# Edits to a minibinder against a halobacterial restriction endonuclease

The target is a restriction endonuclease from Halobacteria, possibly a single domain of it.

Target sequence: MGEFADAVAVRLRDALAERQPNLDWETEYRIGRTPVDVVGASDDLFVAVELEWRRADPADNTAKLFRHLAEGGFAASDEICVCQVFTGYYDLQSGGVSSKRENAEFVGSVAEDAFDRFRYRPVRFDLTPPKRGGERPEGWRTRADETADEIASLL

Starting binder sequence: QLSKEKIKEYIKVAFEMLEDLQDIKEEFKKDFGDSEEYEIIVVKVDFAQAMVLKFLKLLREELRRQ

Predicted complex (target, then binder):
């Protein structure tokens, strides 16, 4: 999973840089001790993109990120956008999303209500994560580019 | 009567509680690995996290009323 997750993050960074060249895009950016998969930054906007492959508690990861962003240190950040990107792991066959994703979206919405200048955007990565040692899903590059399109449209 | 500022303070505390509970699970995994002891602790911490999420629901509803 690590190599593929890294490849997706790099693809997503490059695709976002093409679509939003006014932002400086990086992978594996650290906010305090919390790593963020992809970050885009300018004087006006800070974008944090978190890929949720199959994490058991995505809501807790999101709460940690928002606490760090709300408490500190980003002087002159005018707007902050957190894009939480969920793979198909969180999709239910019944046609909804798992409670794990629902909880994460709830935490994001609470942060949006409670903190000025914060936007939360849940985004679907239309891909089922491969099992450990499995092959990369066919068309993953196209799916990553489509995800970048959606993220860029929300900025 | 609760002010918006006080409600936001409680929301911030609830976020800290979620972070602390997650840190506890990670620290116990480091100490016990995938042991039966760790699984027992995880179940209890999951209940605590669920209660914090319920508290957040009440706080958000109160924030929206203000």
């Amino acid at each position: 999973m690590g190599e593929f997750a890294d490849a997706v993050a790099v693809r997503l960074r490059d695709a976002l840089a093409e679509r939003q060249p006014n932002l400086d895009w990086e992978t594996e950016y650290r906010i305090g001790r919390t790593p963020v998969d992809v970050v885009g930054a300018s004087d006006d906007l800070f974008v944090a993109v978190e890929l949720e492959w199959r994490r058991a508690d995505p809501a807790d990861n999101t709460a940690k990120l928002f606490r760090h962003l709300a408490e500190g240190g980003f002087a002159a950040s005018d707007e902050i956008c957190v894009c939480q990107v969920f793979t198909g792991y969180y999709d239910l066959q019944s046609g909804g999303v798992s409670s794990k994703r629902e909880n994460a979206e709830f935490v994001g919405s609470v942060a949006e209500d409670a903190f000025d200048r914060f936007r939360y955007r849940p985004v679907r990565f239309d891909l089922t994560p491969p099992k450990r040692g499995g092959e990369r899903p066919e068309g993953w590059r196209t799916r990553a580019d489509e995800t970048a399109d959606e993220i860029a449209s929300l900025l | 009567q609760l002010s918006k500022e006080k409600i936001k303070e409680y929301i911030k505390v609830a976020f800290e509680m979620l972070e602390d509970l997650q840190d506890i699970k990670e620290e116990f995994k480091k100490d016990f690995g995938d042991s039966e002891e760790y699984e027992i602790i995880v179940v209890k911490v999951d209940f605590a996290q669920a209660m914090v999420l319920k508290f957040l629901k009440l706080l958000r509803e109160e924030l929206r009323r203000q």

All structures and binding changes described here are computed predictions, not laboratory measurements.

## 1. L53Q + R64M

Binder residues Leu53 and Arg64 lie in helix 2. Their partners are unknown, because the starting design, the first incumbent, cannot be placed reliably on the target. Following these edits, the binder is predicted to bind more weakly. The variant is also unplaced, so contacts offer no explanation, and it is discarded.

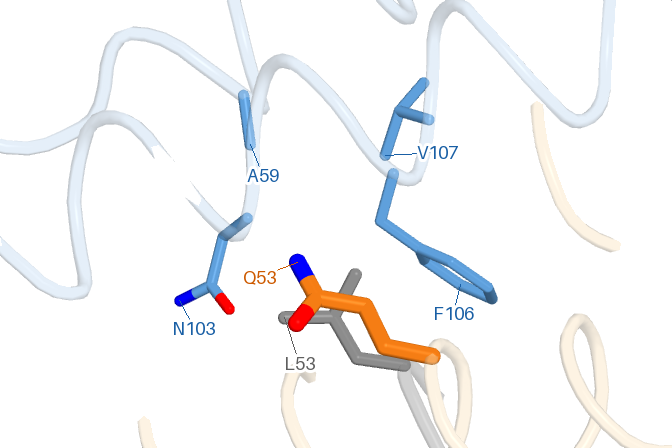
L53Q beside target Ala59, Asn103, Phe106 and Val107, with the old side chain gray, the new one orange and target residues blue. In every panel, a dashed line is a polar contact in that particular model; only those that persist from model to model count as bonds in the text.

## 2. E19Q + K57L + L63W

These edits neutralize Glu19 in helix 1 and Lys57 in helix 2, and enlarge Leu63. None has an established partner. With them, the binder is expected to bind less tightly. Its position remains uncertain, no single edit can be blamed, and the incumbent stays.

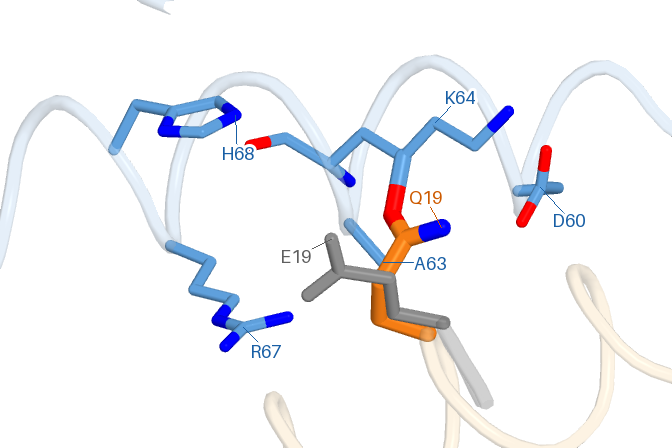
E19Q with target Asp60, Ala63, Lys64, Arg67 and His68.

## 3. K8M + I11A + Q22N

In helix 1, Lys8 loses its charge while Ile11 and Gln22 are shortened, all without known prior contacts. Under these edits, the modelled interface becomes weaker. No dependable binding mode emerges to show why, and the edits are dropped.

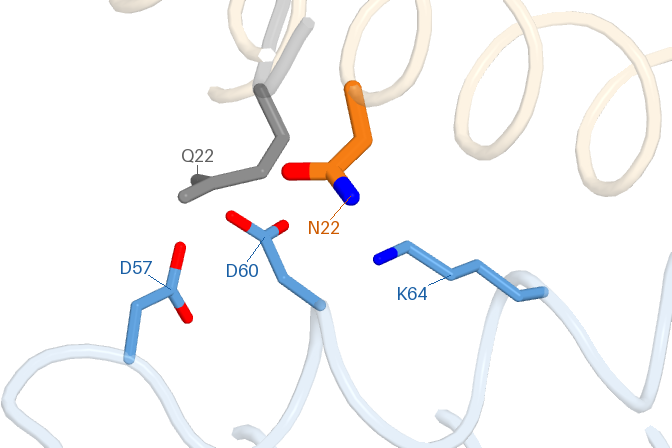
Q22N with target Asp57, Asp60 and Lys64.

## 4. K57R + L63V

Two conservative edits replace Lys57 and Leu63 in helix 2, whose partners are still undefined. Predicted affinity stays about where it was. The variant does settle into a definite position, with Arg57 against target Phe106 and Val63 against target Asp113 and Ala114. These contacts bring no clear gain, so the starting design is retained.

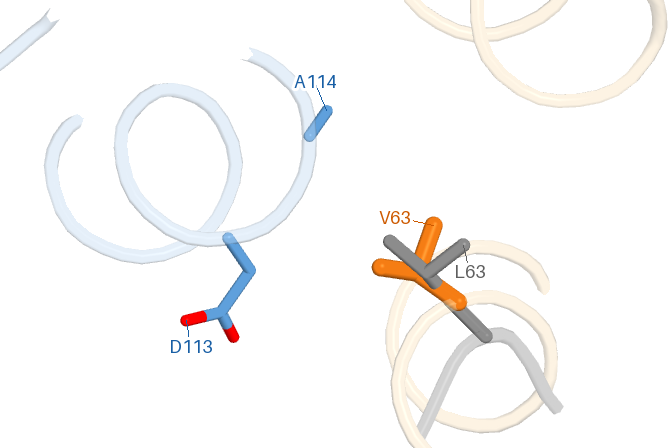
L63V with target Asp113 and Ala114.

## 5. L56A + L63F

Leu56 shrinks and Leu63 becomes aromatic, again in helix 2 with no contacts to go on. If these edits were made, binding would probably be compromised, according to the prediction. The variant finds no trustworthy placement, leaving the cause open, and is set aside.

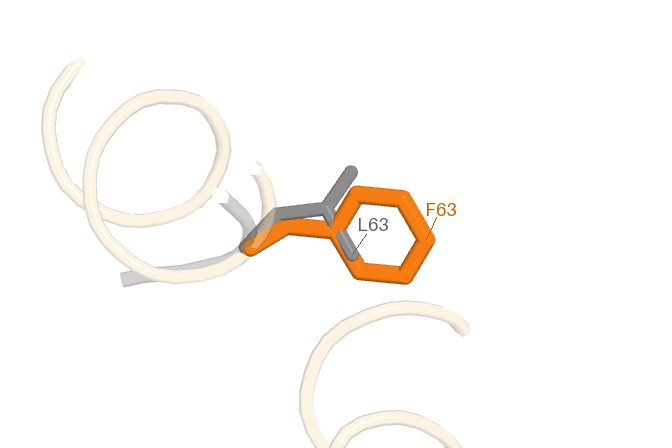
L63F, with the old binder laid onto the new pose and no target residue near enough to draw.

## 6. Q22L

Gln22, in helix 1 and without an assigned partner, becomes a nonpolar residue of similar size. Checked in silico, this looks like a large upgrade. The binder now docks convincingly, with Leu22 resting against target Asp60.

Leucine cannot pair with a carboxylate, but it can cover the carbon portion of a polar residue, and it favors helix formation. Either property may help seat helix 1. Q22L is carried forward in the new incumbent.

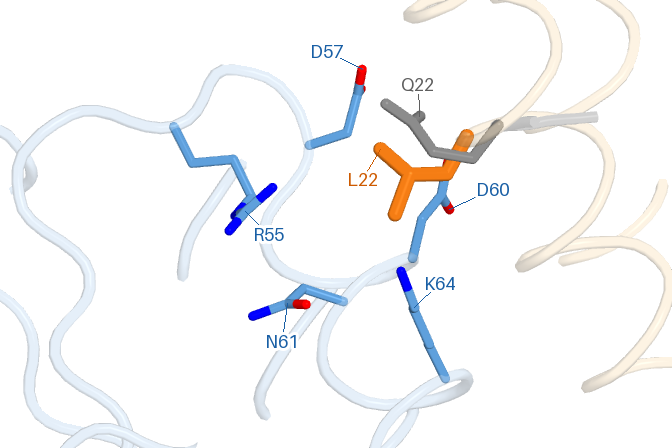
Q22L with target Arg55, Asp57, Asp60, Asn61 and Lys64.

## 7. E16R

Glu16, in helix 1, lies against target Arg67 and near the like-charged target Glu71. Following its charge reversal, the binder is predicted to bind about as strongly as before. Arg16 still touches Arg67, now as a like-charged neighbor. One repulsion has plausibly been traded for another, and the incumbent is unchanged.

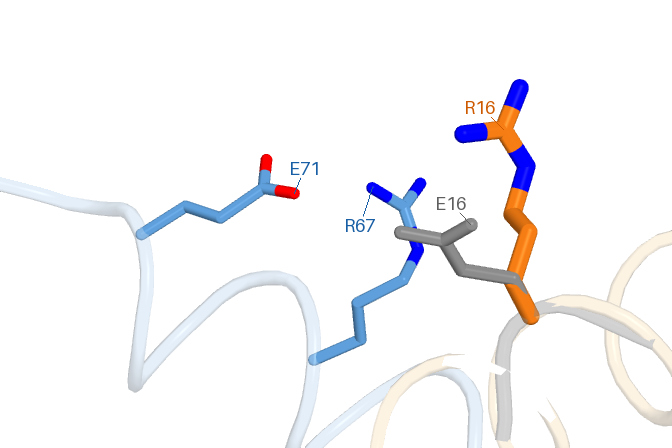
E16R with target Arg67 and Glu71.

## 8. E16Q + L22V + Q49H

Glu16 contacts target Arg67, while Leu22 and the helix 2 residue Gln49 both meet target Asp60, Gln49 through a hydrogen bond. With these edits, the binder is expected to bind far less tightly.

Gln16 hydrogen-bonds to Arg67 and Val22 touches target Asp57 and Asp60, but His49 has no persistent partner. Binder Lys8, Phe15 and Leu18 also lose their respective contacts with target Asp116, Phe115 and Asp60. Disturbing the residues around Asp60 may shift the whole binder, though the edits cannot be separated. None is kept.

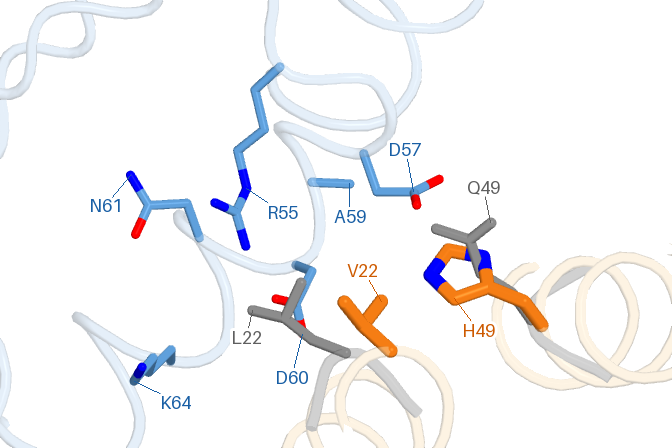
L22V + Q49H with target Arg55, Asp57, Asp60, Asn61 and Lys64.

## 9. Q49R

Gln49, which touches and hydrogen-bonds to target Asp60, becomes longer and positively charged. Under this edit, the modelled interface becomes much weaker.

Arg49 forms salt bridges with target Asp57 and Asp60, which looks attractive locally. However, binder Lys8 loses its salt bridge to target Asp116, and binder Leu53 leaves target Asn103. Accommodating the longer side chain probably disturbs the fit elsewhere by more than the new ion pairs repay. Gln49 stays.

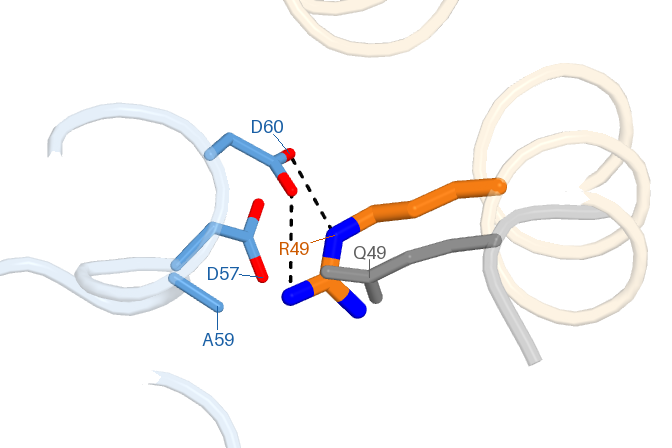
Q49R with target Asp57, Ala59 and Asp60.

## 10. L21N + D46N + L56Y

In helix 1, Leu21 grazes target Asp60. In helix 2, Asp46 sits near the like-charged target Asp57, and Leu56 leans on target Phe106. With these edits, predicted affinity falls sharply.

The variant can no longer be placed with confidence and is rejected. Any relief from neutralizing Asp46 may be outweighed by a polar residue at 21 or a bulky ring at 56, but no contacts remain to test this.

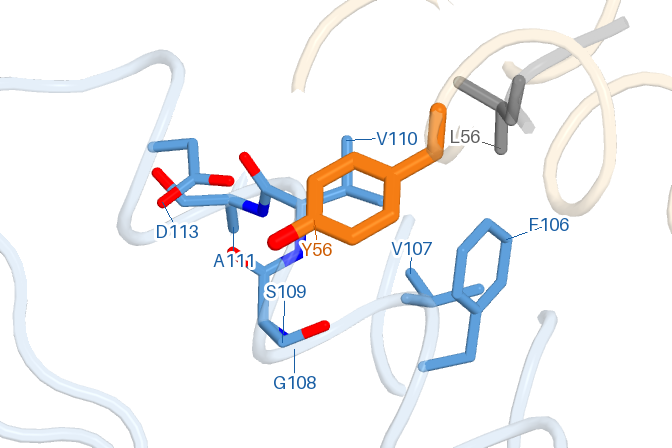
L56Y, with the variant laid onto the earlier design's pose, near target Phe106, Val107, Ser109 and Val110.

## 11. L22N + L53R + K57R

Leu22 contacts target Asp60, while Leu53 and Lys57 meet target Asn103 and Phe106, respectively. If these edits were made, predicted binding would be severely compromised. Reliable docking is lost, and the incumbent stands. Making two interface leucines polar is a likely cause, consistent with the uncertain placement of earlier designs carrying Gln or Asn at 22.

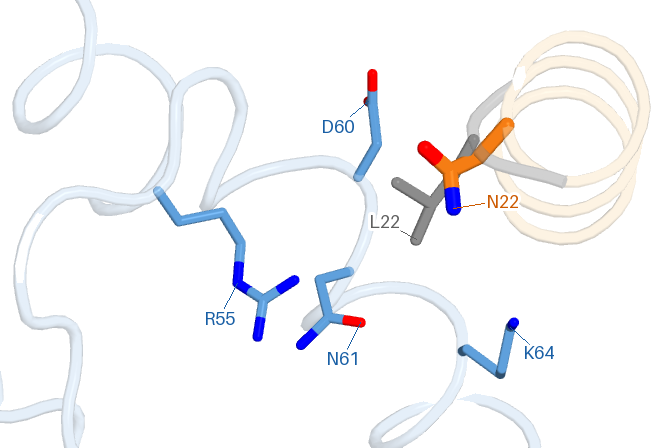
L22N with target Arg55, Asp60, Asn61 and Lys64.

## 12. E16R + Q49R

Glu16 rests against target Arg67, and Gln49 hydrogen-bonds to target Asp60. Checked in silico, the double edit looks like a downgrade.

Arg16 stays beside Arg67, and Arg49 again bridges target Asp57 and Asp60, while binder Leu18 loses touch with Asp60. The results for the single edits point to Q49R as the liability, although the decline is smaller here. The pair is not adopted.

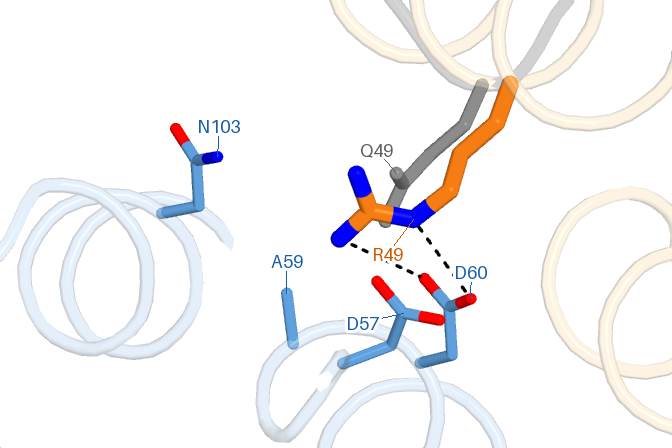
Q49R with target Asp57, Ala59, Asp60 and Asn103.

## 13. L22H + Q49R + R60I

Leu22 and Gln49 both contact target Asp60. Binder Arg60, in helix 2, hydrogen-bonds to target Ser109, touches Val110 and forms a salt bridge with Asp113. Following these edits, the binder is predicted to bind more weakly.

His22 still meets Asp60, Arg49 bridges both nearby aspartates, and Ile60 makes only nonpolar contacts, with target Phe106 and Val110. Binder Glu16 gains a salt bridge to target Arg67, and binder Arg64 a hydrogen bond to Ser109, but binder Lys8, Leu18 and Leu53 each lose a contact. Those losses echo the other Arg49 variants, so His22 and Ile60 are hard to judge. The incumbent remains.

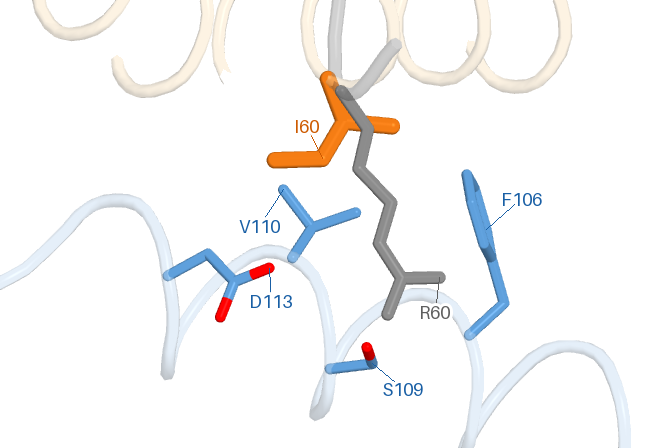
R60I with target Phe106, Ser109, Val110 and Asp113.

## 14. K12I + K57L + R64K

Lys12, in helix 1, has no lasting target contact. Lys57 lies on target Phe106, and Arg64 forms a salt bridge with target Asp113. With these edits, the binder is expected to bind more tightly.

Ile12 reaches target Ala70 and Phe115, Leu57 keeps the Phe106 contact, and Lys64 only brushes Asp113. Binder Lys8 exchanges its salt bridge for a hydrogen bond to the backbone of target Ala114, while binder Ile11 and Phe15 lose contact with target Ala114 and Phe115, respectively.

Nonpolar side chains beside the two target phenylalanines plausibly outweigh the lost ion pairs. No edit is isolated, however, and K57L also appeared in the weaker, unplaced variant 2. All three edits enter the incumbent.

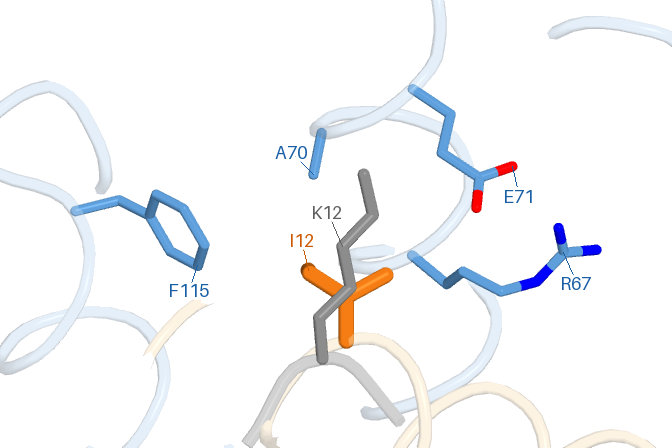
K12I with target Arg67, Ala70, Glu71 and Phe115.

## 15. Q49H + L53Y + R60L

Along helix 2, Gln49 now hydrogen-bonds to target Asp57 and Asp60, Leu53 contacts target Asn103 and Phe106, and Arg60 engages target Ser109, Val110 and Asp113. Under these edits, the modelled interface becomes far weaker.

The variant has no credible placement and is discarded. Removing polar anchors at two positions while enlarging the residue between them may be more than this helix can accommodate.

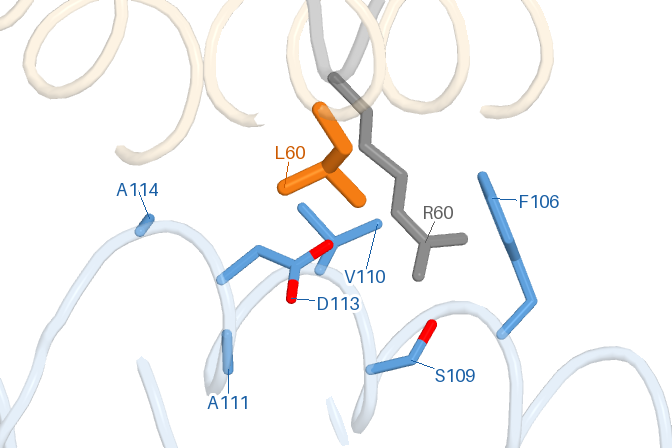
R60L, with the variant laid onto the earlier design's pose, near target Phe106, Ser109, Val110 and Asp113.

## 16. E16R + M51K + R65A

Glu16 touches target Arg67 near Glu71, whereas Met51 and Arg65, in helix 2, make no consistent target contact. With these edits, predicted affinity increases.

Arg16 again lies against the like-charged Arg67, and neither Lys51 nor Ala65 engages the target. The contacts do not explain the gain, and E16R alone made little difference in an earlier background. An indirect effect on the binder's helices is possible. All three edits are carried forward.

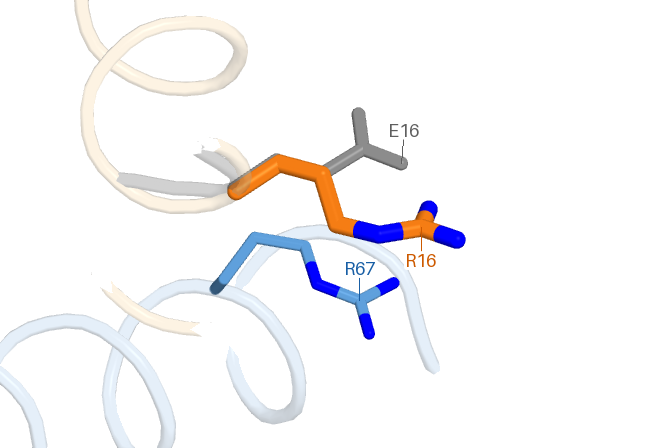
E16R with target Arg67.

## 17. K8I + R60Q

Lys8 touches target Ala114 and hydrogen-bonds to its backbone. Arg60 contacts target Val110 and makes polar links to Ser109 and Asp113. If these edits were made, predicted binding would be improved.

Ile8 gives up the hydrogen bond but nestles against target Ala114 and Phe115, extending the nonpolar patch beside binder Ile12. Gln60 keeps the Val110 contact and hydrogen-bonds to both Ser109 and Asp113, which Ile and Leu side chains cannot do. Added nonpolar contact with preserved polar pairing may account for the gain, though neither edit is tested alone. Both are kept.

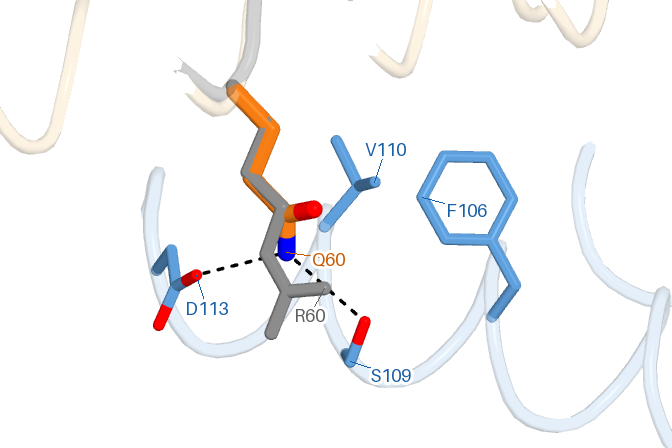
R60Q with target Phe106, Ser109, Val110 and Asp113.

## The resulting design

Variant 17 is the best overall, with a confidently modelled interface and far stronger predicted binding than the start. It carries K8I + K12I + E16R + Q22L + M51K + K57L + R60Q + R64K + R65A.

Final binder sequence: QLSKEKIIEYIIVAFRMLEDLLDIKEEFKKDFGDSEEYEIIVVKVDFAQAKVLKFLLLLQEELKAQ

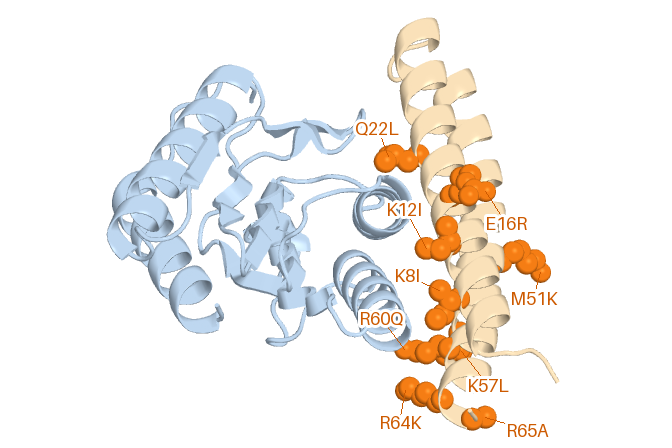
The whole final complex, with the target pale blue, the binder pale orange and side chains that differ from the start as orange spheres.

## What this target wants

The predictions favor a nonpolar core spanning two target helices. Binder Phe15, never edited, contacts target Ala63, Phe66, Arg67, Val107, Val110 and Ala111. Around it, aliphatic side chains are favored: Ile8 and Ile12 at target Phe115, Ile11 at Val110, and Leu53, Leu56 and Leu57 at Phe106. Binder Leu18 and Leu22 cover target Asp60, and Leu22 is the only edit that yields a predicted gain on its own.

At the polar margins, the predictions favor neutral hydrogen-bonding residues: Gln49 for target Asp57 and Asp60, and, less certainly, Gln60 for target Ser109 and Asp113. Binder Glu19, Lys25 and Glu26 add modelled salt bridges to target Arg67, Asp57 and Arg55, respectively, although their individual value is untested.

The clearest thing to avoid is arginine at binder position 49, which lowers predicted binding in every variant containing it despite its salt bridges. Histidine at 49, replacements for Leu22, polar or aromatic residues at 53, alanine or tyrosine at 56, and aliphatic residues at 60 are also disfavored, though mostly on evidence from combined edits.